# Side-chain substitutions in a minibinder against a DUF4442 protein

The target is a DUF4442 domain-containing protein from Alteromonadaceae.

Target sequence: MGVALPTLNQANWQLKAFAWRYVPLIAFHRPKILMLSDDAIALRIKLGWLTRNHLRSMYFGSLCVGADLAGGFLVYVMAQQQKLNLSFAFKAVQADFIKRPEADVVFTCQAGQQIAMALQQAISSQQRVNIPVNVSAQCPSISDDIVAKFSLTLSIKIKR

Starting binder: GKSIVVLTIEPFFDKETGDWHYRLTLESDDDDENLVFYVLFFLDFILFSLPEGETKTFIFYFD

Computed backbone of the complex, before any changes:
Amino acid sequence: MGVALPTLNQANWQLKAFAWRYVPLIAFHRPKILMLSDDAIALRIKLGWLTRNHLRSMYFGSLCVGADLAGGFLVYVMAQQQKLNLSFAFKAVQADFIKRPEADVVFTCQAGQQIAMALQQAISSQQRVNIPVNVSAQCPSISDDIVAKFSLTLSIKIKR
Amino acid sequence: GKSIVVLTIEPFFDKETGDWHYRLTLESDDDDENLVFYVLFFLDFILFSLPEGETKTFIFYFD
Repeated sequence: MGVALPTLNQANWQLKAFAWRYVPLIAFHRPKILMLSDDAIALRIKLGWLTRNHLRSMYFGSLCVGADLAGGFLVYVMAQQQKLNLSFAFKAVQADFIKRPEADVVFTCQAGQQIAMALQQAISSQQRVNIPVNVSAQCPSISDDIVAKFSLTLSIKIKR
Repeated sequence: GKSIVVLTIEPFFDKETGDWHYRLTLESDDDDENLVFYVLFFLDFILFSLPEGETKTFIFYFD
């Protein structure tokens, strides 16, 4: 094991490369990783013309994209660091939209340890593992209030 | 195709804040593809006008 986490610059380069190669729609959301640790990530989506609805608030779809990215990037990084051939997807999303997000949104996911445990279970059992991954969203330029909460059902399996 | 994604939207009033909240649930029957993710990009086109207070369900079919 013992593979170090990427630096923020490396992580953001990886995110940009992934988005433009595989899912260009993510790239149009202009995501930026603000913090990455062994067990947490903070990721920003800009409020702009592509992500803004008629009420000057971020689209619900864009909010869900941000949550998906925050929850999924740790899985992506951990799989690469362990050189795992991993199949993963979020098979479900439950989102509570609490306040209108009227500025750039920061998504926080602190599920790195749960993801690590799920990866070990998938390795040892050689079966599909499903776990909940929680993400919260805030507009820190406005307040510390939570504007949305997400529960993502992560489904993972190790491929041969 | 036979895969589906079910979208459910449930409005509710939060008396503590005095605001309407919405609970959105998306679920796919396909464990191997990120079909939920694709529905997310069309979500606001589908939900342009949020409803008056009843739960709504939409089903998306994929090949």

All structures and outcomes here are computed, and none is measured.

## Val36Met + Leu43Ile

Both substitutions lie in the binder's helix, where Val36 packs against the target's Lys91 and Val93, and Leu43 against its Phe60 and Gly61. The predicted effect is unfavorable, so the starting design remains the reference, the best so far. The mutant cannot be placed reliably, leaving the cause unclear.

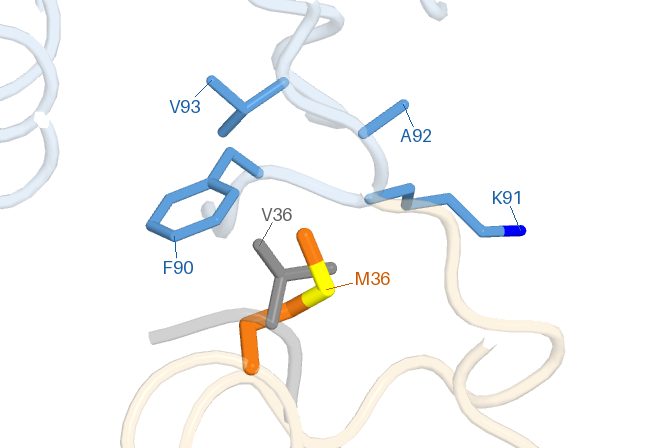
Val36Met beside target Phe90, Lys91, Ala92 and Val93, with the old side chain gray, the new one orange and target residues blue. Throughout, dashed lines are the polar contacts of just the one model drawn; only those that persist from model to model count as bonds in the text.

## Thr25Asn + Leu40Phe

Thr25, on the binder's second strand, grazes target Val93 and Gln94, while Leu40 in the helix meets target Cys64 and Val65. The model says this pair strengthens the interface, and it becomes the reference.

Asn25 remains peripheral, but Phe40 additionally reaches target Gly61, Asp68 and Val93. The larger ring plausibly fills space between the target's helix and strand, although neither substitution is tested alone.

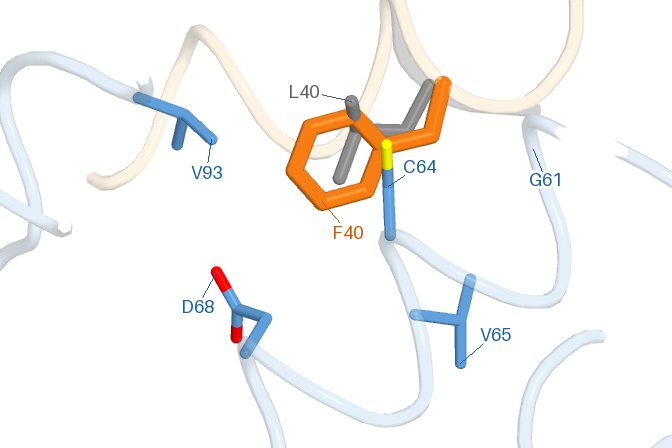
Leu40Phe with target Gly61, Cys64, Val65, Asp68 and Val93.

## Asp19Ser + Asp44Tyr

Asp19, on the strand, forms a salt bridge with target Arg100. Asp44, in the helix, packs against target Tyr59 and Phe60 and hydrogen-bonds to the backbone of Phe60 and Gly61. Predicted recognition is poorer than in the reference.

Ser19 has no steady partner, and Tyr44 bonds to target His29 and Ser62 instead. Aspartate probably suits the backbone NH groups at the start of this target helix better.

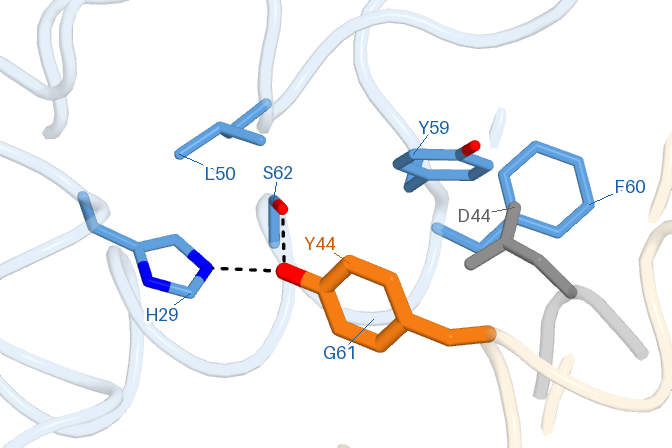
Asp44Tyr with target His29, Tyr59, Phe60, Gly61 and Ser62.

## Arg23Gly + Asp44Leu

Arg23, on the strand, makes a salt bridge with target Asp96, and Asp44 holds the target backbone at Phe60 and Gly61. The computed result is a large loss, with no dependable pose. Neither replacement can make those polar contacts, and glycine may also loosen the strand.

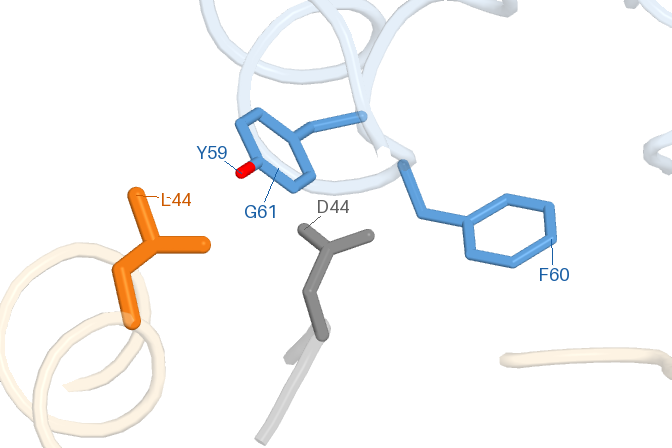
Asp44Leu, laid onto the earlier design's pose, with target Tyr59, Phe60 and Gly61.

## Asp32Asn + Phe41Leu

Asp32, in the loop before the binder's helix, pairs with target Arg128, and Phe41 covers target Leu25 and Val65. The model expects binding to fall. Asn32 loses the salt bridge, and Leu41 reaches only Leu25, so lost charge and reduced hydrophobic coverage may both contribute.

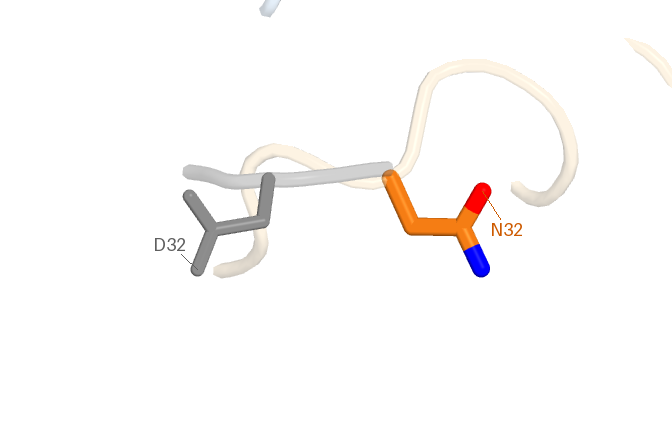
Asp32Asn, with the old binder laid onto the new pose and no target residue near enough to draw.

## Phe40Leu + Leu47Gln

Phe40 spans the target's helix and Val93, while Leu47, further along the binder's helix, rests on target Phe60. The prediction is reduced binding.

Leu40 retreats to target Cys64 and Val65. Gln47 stays against Phe60 and adds a hydrogen bond to its backbone, which does not rescue the mutant. This supports a ring at position 40, though Gln47 could share responsibility.

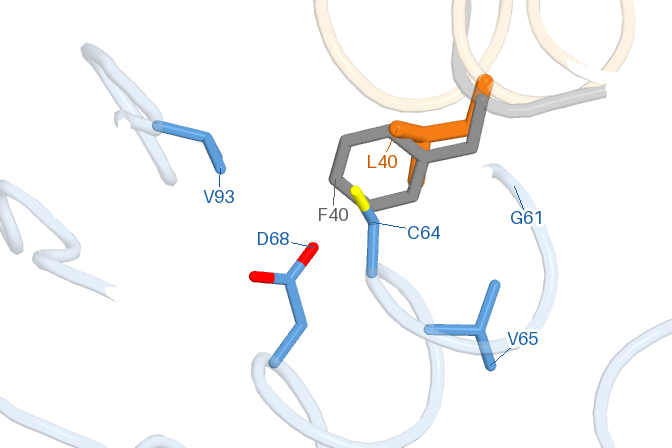
Phe40Leu with target Gly61, Cys64, Val65, Asp68 and Val93.

## Leu26Glu + Phe48Met

Leu26 pairs backbone to backbone with target Val93, and Phe48, in the helix, packs against target His54. The predicted effect is strongly unfavorable, and the model finds no convincing arrangement. A charge beside hydrophobic Val93 could be costly, as could losing the ring at position 48.

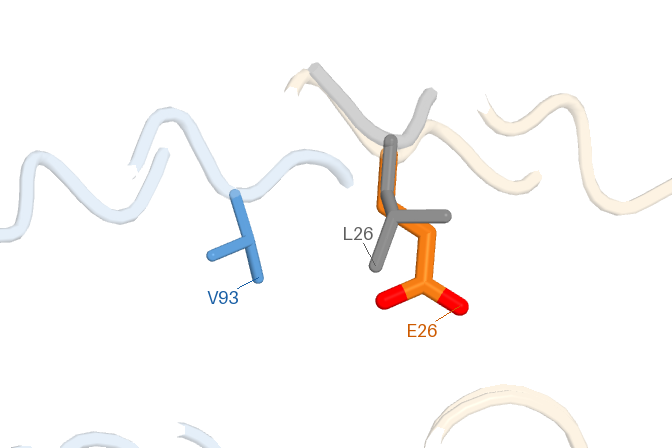
Leu26Glu beside target Val93.

## Ser28Glu + Asp44Gln

Ser28 packs against target Lys91 and pairs with its backbone, while Asp44 bonds to the backbone of target Phe60 and Gly61. The model says these substitutions weaken the interface.

Glu28 keeps serine's contacts but gains no salt bridge, and Gln44 only packs against target Tyr59. Every replacement of Asp44 has accompanied a loss, suggesting that its short, charged side chain matters.

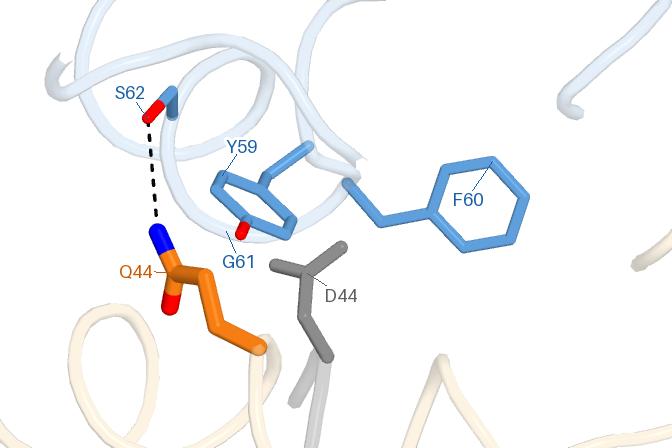
Asp44Gln with target Tyr59, Phe60, Gly61 and Ser62.

## Arg23Met + Asp32Leu

Arg23 and Asp32 form salt bridges with target Asp96 and Arg128, respectively. Predicted recognition is far poorer than in the reference, and the binder's placement is uncertain. Hydrophobic replacements cannot supply either bridge, which likely explains the decline.

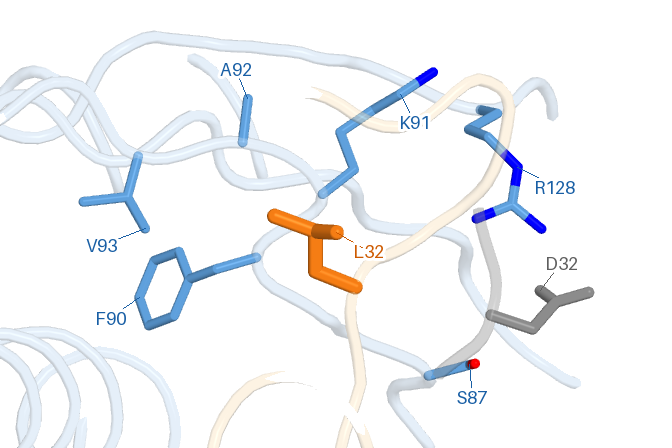
Asp32Leu, laid onto the earlier design's pose, with target Ser87, Phe90, Lys91, Ala92, Val93 and Arg128.

## Asn34Glu + Leu47Ala

Asn34, in the loop, hydrogen-bonds to target Asp68 and the backbone of target Phe90, and Leu47 rests on target Phe60. The computed result is a large loss relative to the reference.

Glu34 makes neither bond and only brushes target Tyr22, while Ala47 still touches Phe60. Binder Asp31 also loses its bonds to target Lys91 and Arg128. Repulsion between Glu34 and Asp68 may displace the loop.

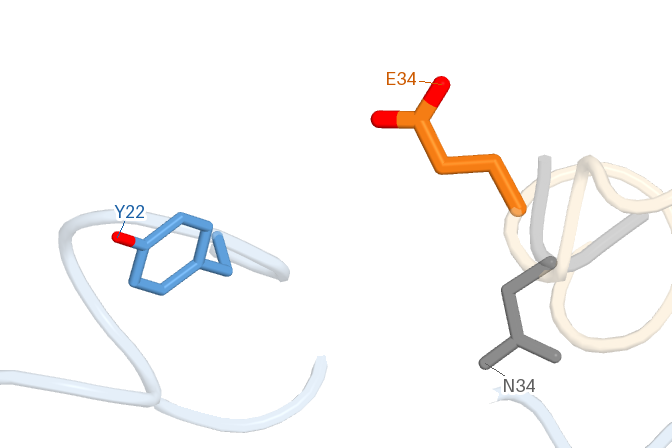
Asn34Glu near target Tyr22, with the old binder laid onto the new pose.

## Arg23Lys + Asn25Gln

Arg23 packs against target Asp96 and pairs with its charge, whereas Asn25 only skims target Val93 and Gln94. The model expects binding to fall sharply.

Lys23 touches Asp96 without forming the bridge, and Gln25 stays peripheral. Binder Glu33 also ends up near the like charge of target Asp68. Arginine's broad guanidinium group may offer a geometry that lysine cannot match.

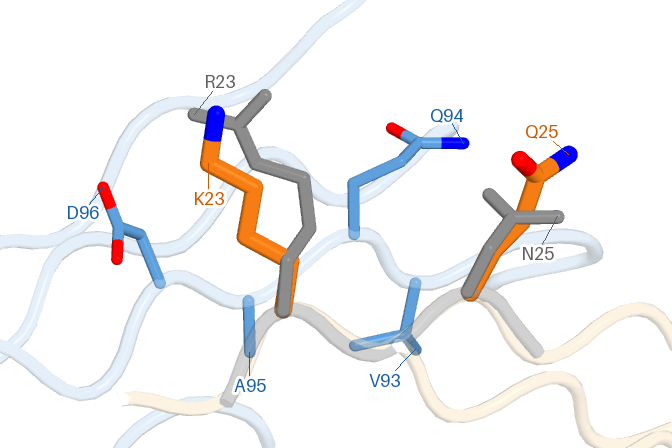
Arg23Lys + Asn25Gln with target Val93, Gln94, Ala95 and Asp96.

## Glu33Gln + Leu43Ile

Glu33, in the loop, lightly touches target Ala89, and Leu43 now only grazes target Phe60, Gly61 and Cys64. The prediction is enhanced binding, and this mutant becomes the reference.

Both new side chains remain marginal, though binder Val36 gains packing against target Val93. The contacts explain little, but removing a negative charge in the vicinity of target Asp68 may help. Leu43Ile is evidently tolerated here, despite its earlier showing with Val36Met.

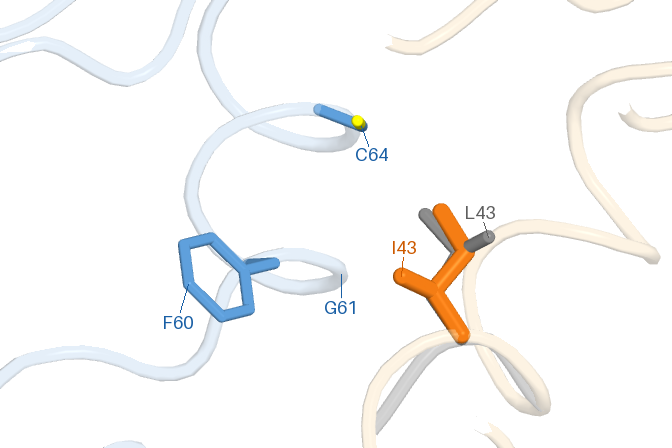
Leu43Ile with target Phe60, Gly61 and Cys64.

## His21Thr + Leu26Ile

Both positions are on the strand. His21 packs against target Ile98 and bonds to its backbone, while Leu26 touches target Val93 and pairs with its backbone. The predicted effect is favorable, and both substitutions enter the reference.

Thr21 bonds to the backbone of target Phe97 instead, Ile26 keeps the backbone pairing, and binder Val36 gains contact with target Phe90. Threonine and isoleucine are beta-branched and favor strands, so they may steady the paired edge.

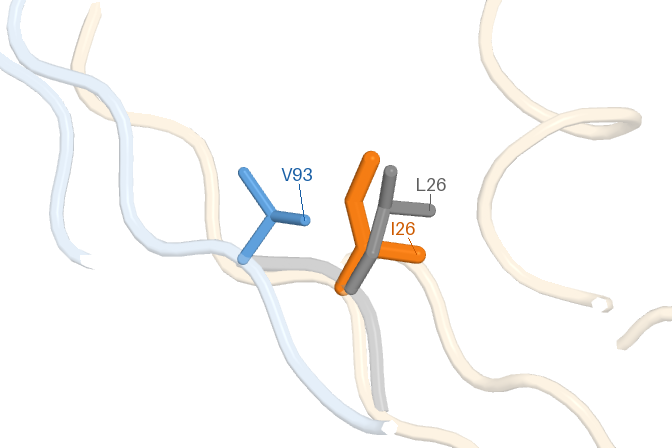
Leu26Ile beside target Val93.

## Leu24Ala + Ser49Thr

Leu24 pairs with the backbone of target Ala95 and packs against target Phe97. Ser49, in the helix, has no lasting target contact. The model says the interface stays about as strong, and the reference is retained.

Ala24 keeps the backbone pairing but loses Phe97, and Thr49 finds no partner. Binder Asp19 loses its bridge to target Arg100, while other packing appears, including Thr21 against target Ile98. These changes may roughly cancel.

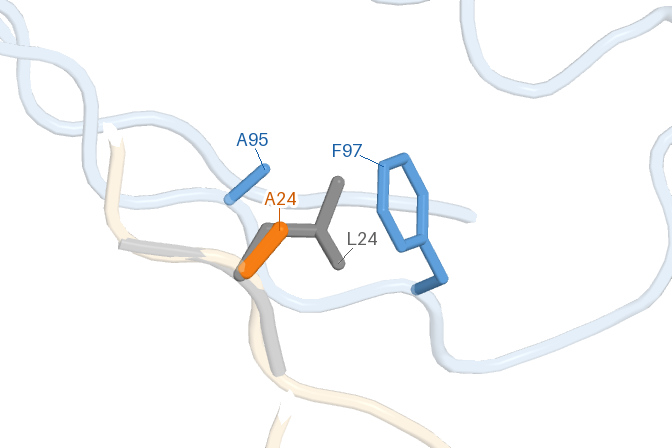
Leu24Ala with target Ala95 and Phe97.

## Leu24Ala + Val36Met

Leu24 again starts against target Ala95 and Phe97, and Val36 sits against target Phe90 and Val93. Predicted recognition is poorer than in the reference.

Ala24 keeps only its backbone pairing, while Met36 trades Phe90 for target Ala92. Since Leu24Ala was roughly neutral alongside Ser49Thr, methionine is the likelier cause. Both mutants containing it fare worse, suggesting that this site prefers a compact side chain.

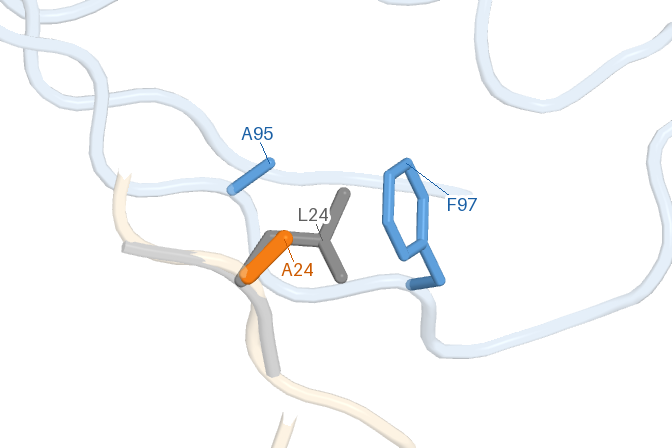
Leu24Ala with target Ala95 and Phe97.

## Leu24Ala + Ser28Arg

Leu24 contacts target Ala95 and Phe97, and Ser28 lies against target Lys91. The computed result is a large loss.

Ala24 behaves as before. Arg28 keeps serine's contacts and adds a bond to the backbone of target Phe90, but binder Asp31 loses its salt bridge to Lys91. An extra positive charge beside that lysine may disrupt the pairing.

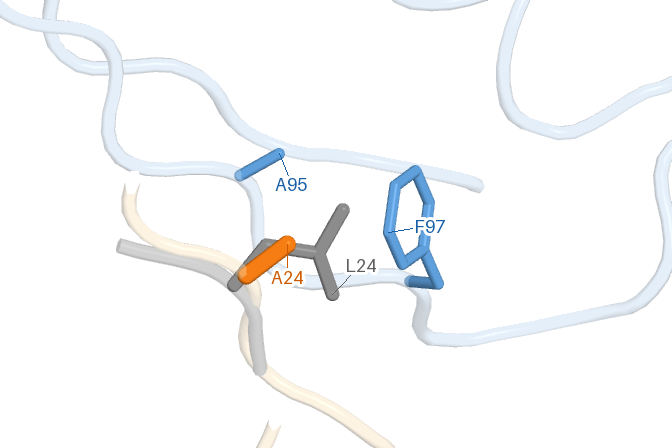
Leu24Ala with target Ala95 and Phe97.

## Ser28Arg + Leu47Ala

Ser28 adjoins target Lys91, and Leu47 covers target Phe60. The model expects binding to fall steeply.

Ala47 loses steady contact with the target. Arg28 still pairs with Lys91, but binder Asp31 again loses its bridge there, along with its backbone bond to target Arg128. Each substitution has now appeared in another large loss, so both are suspect.

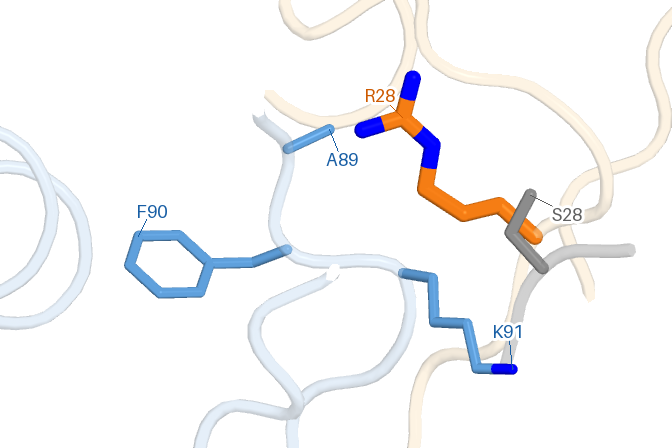
Ser28Arg with target Ala89, Phe90 and Lys91.

## The final design and what the target wants

The best design carries His21Thr + Thr25Asn + Leu26Ile + Glu33Gln + Leu40Phe + Leu43Ile. It is predicted to bind far better than the starting design, with a confidently modelled interface.

Final binder: GKSIVVLTIEPFFDKETGDWTYRLNIESDDDDQNLVFYVFFFIDFILFSLPEGETKTFIFYFD

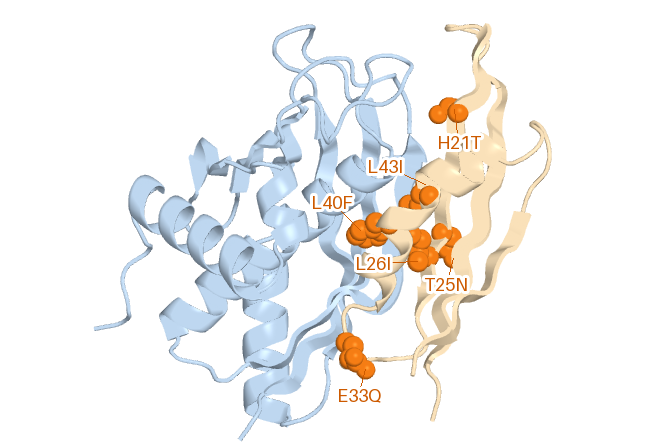
The final complex, with the target pale blue, the binder pale orange and side chains that differ from the start as orange spheres.

The predictions favor a binder strand whose positions 22, 24, 26 and 28 pair with the backbone of target Phe97, Ala95, Val93 and Lys91. Beta-branched residues suit binder positions 21 and 26, and a small serine suits 28. Position 24 appears to tolerate alanine.

On the binder's helix, they favor compact Val36, an aromatic Phe40 between the target's helix and strand, and Leu47 against target Phe60. Binder Phe37, Phe41 and Phe48 supply further hydrophobic contact.

The preferred polar contacts are binder Asp44 with the backbone of target Phe60 and Gly61, Arg23 with target Asp96, Asn34 with target Asp68, and Asp31 and Asp32 with target Lys91 and Arg128. The bridge from binder Asp19 to target Arg100 seems more dispensable.

Because substitutions come in pairs, individual preferences remain inferences. With that caveat, the predictions argue against replacing binder Arg23, Asp32 or Asp44, negative charge at 26, 33 or 34, long charged side chains at 28, methionine at 36, and smaller side chains at 40, 41 or 47.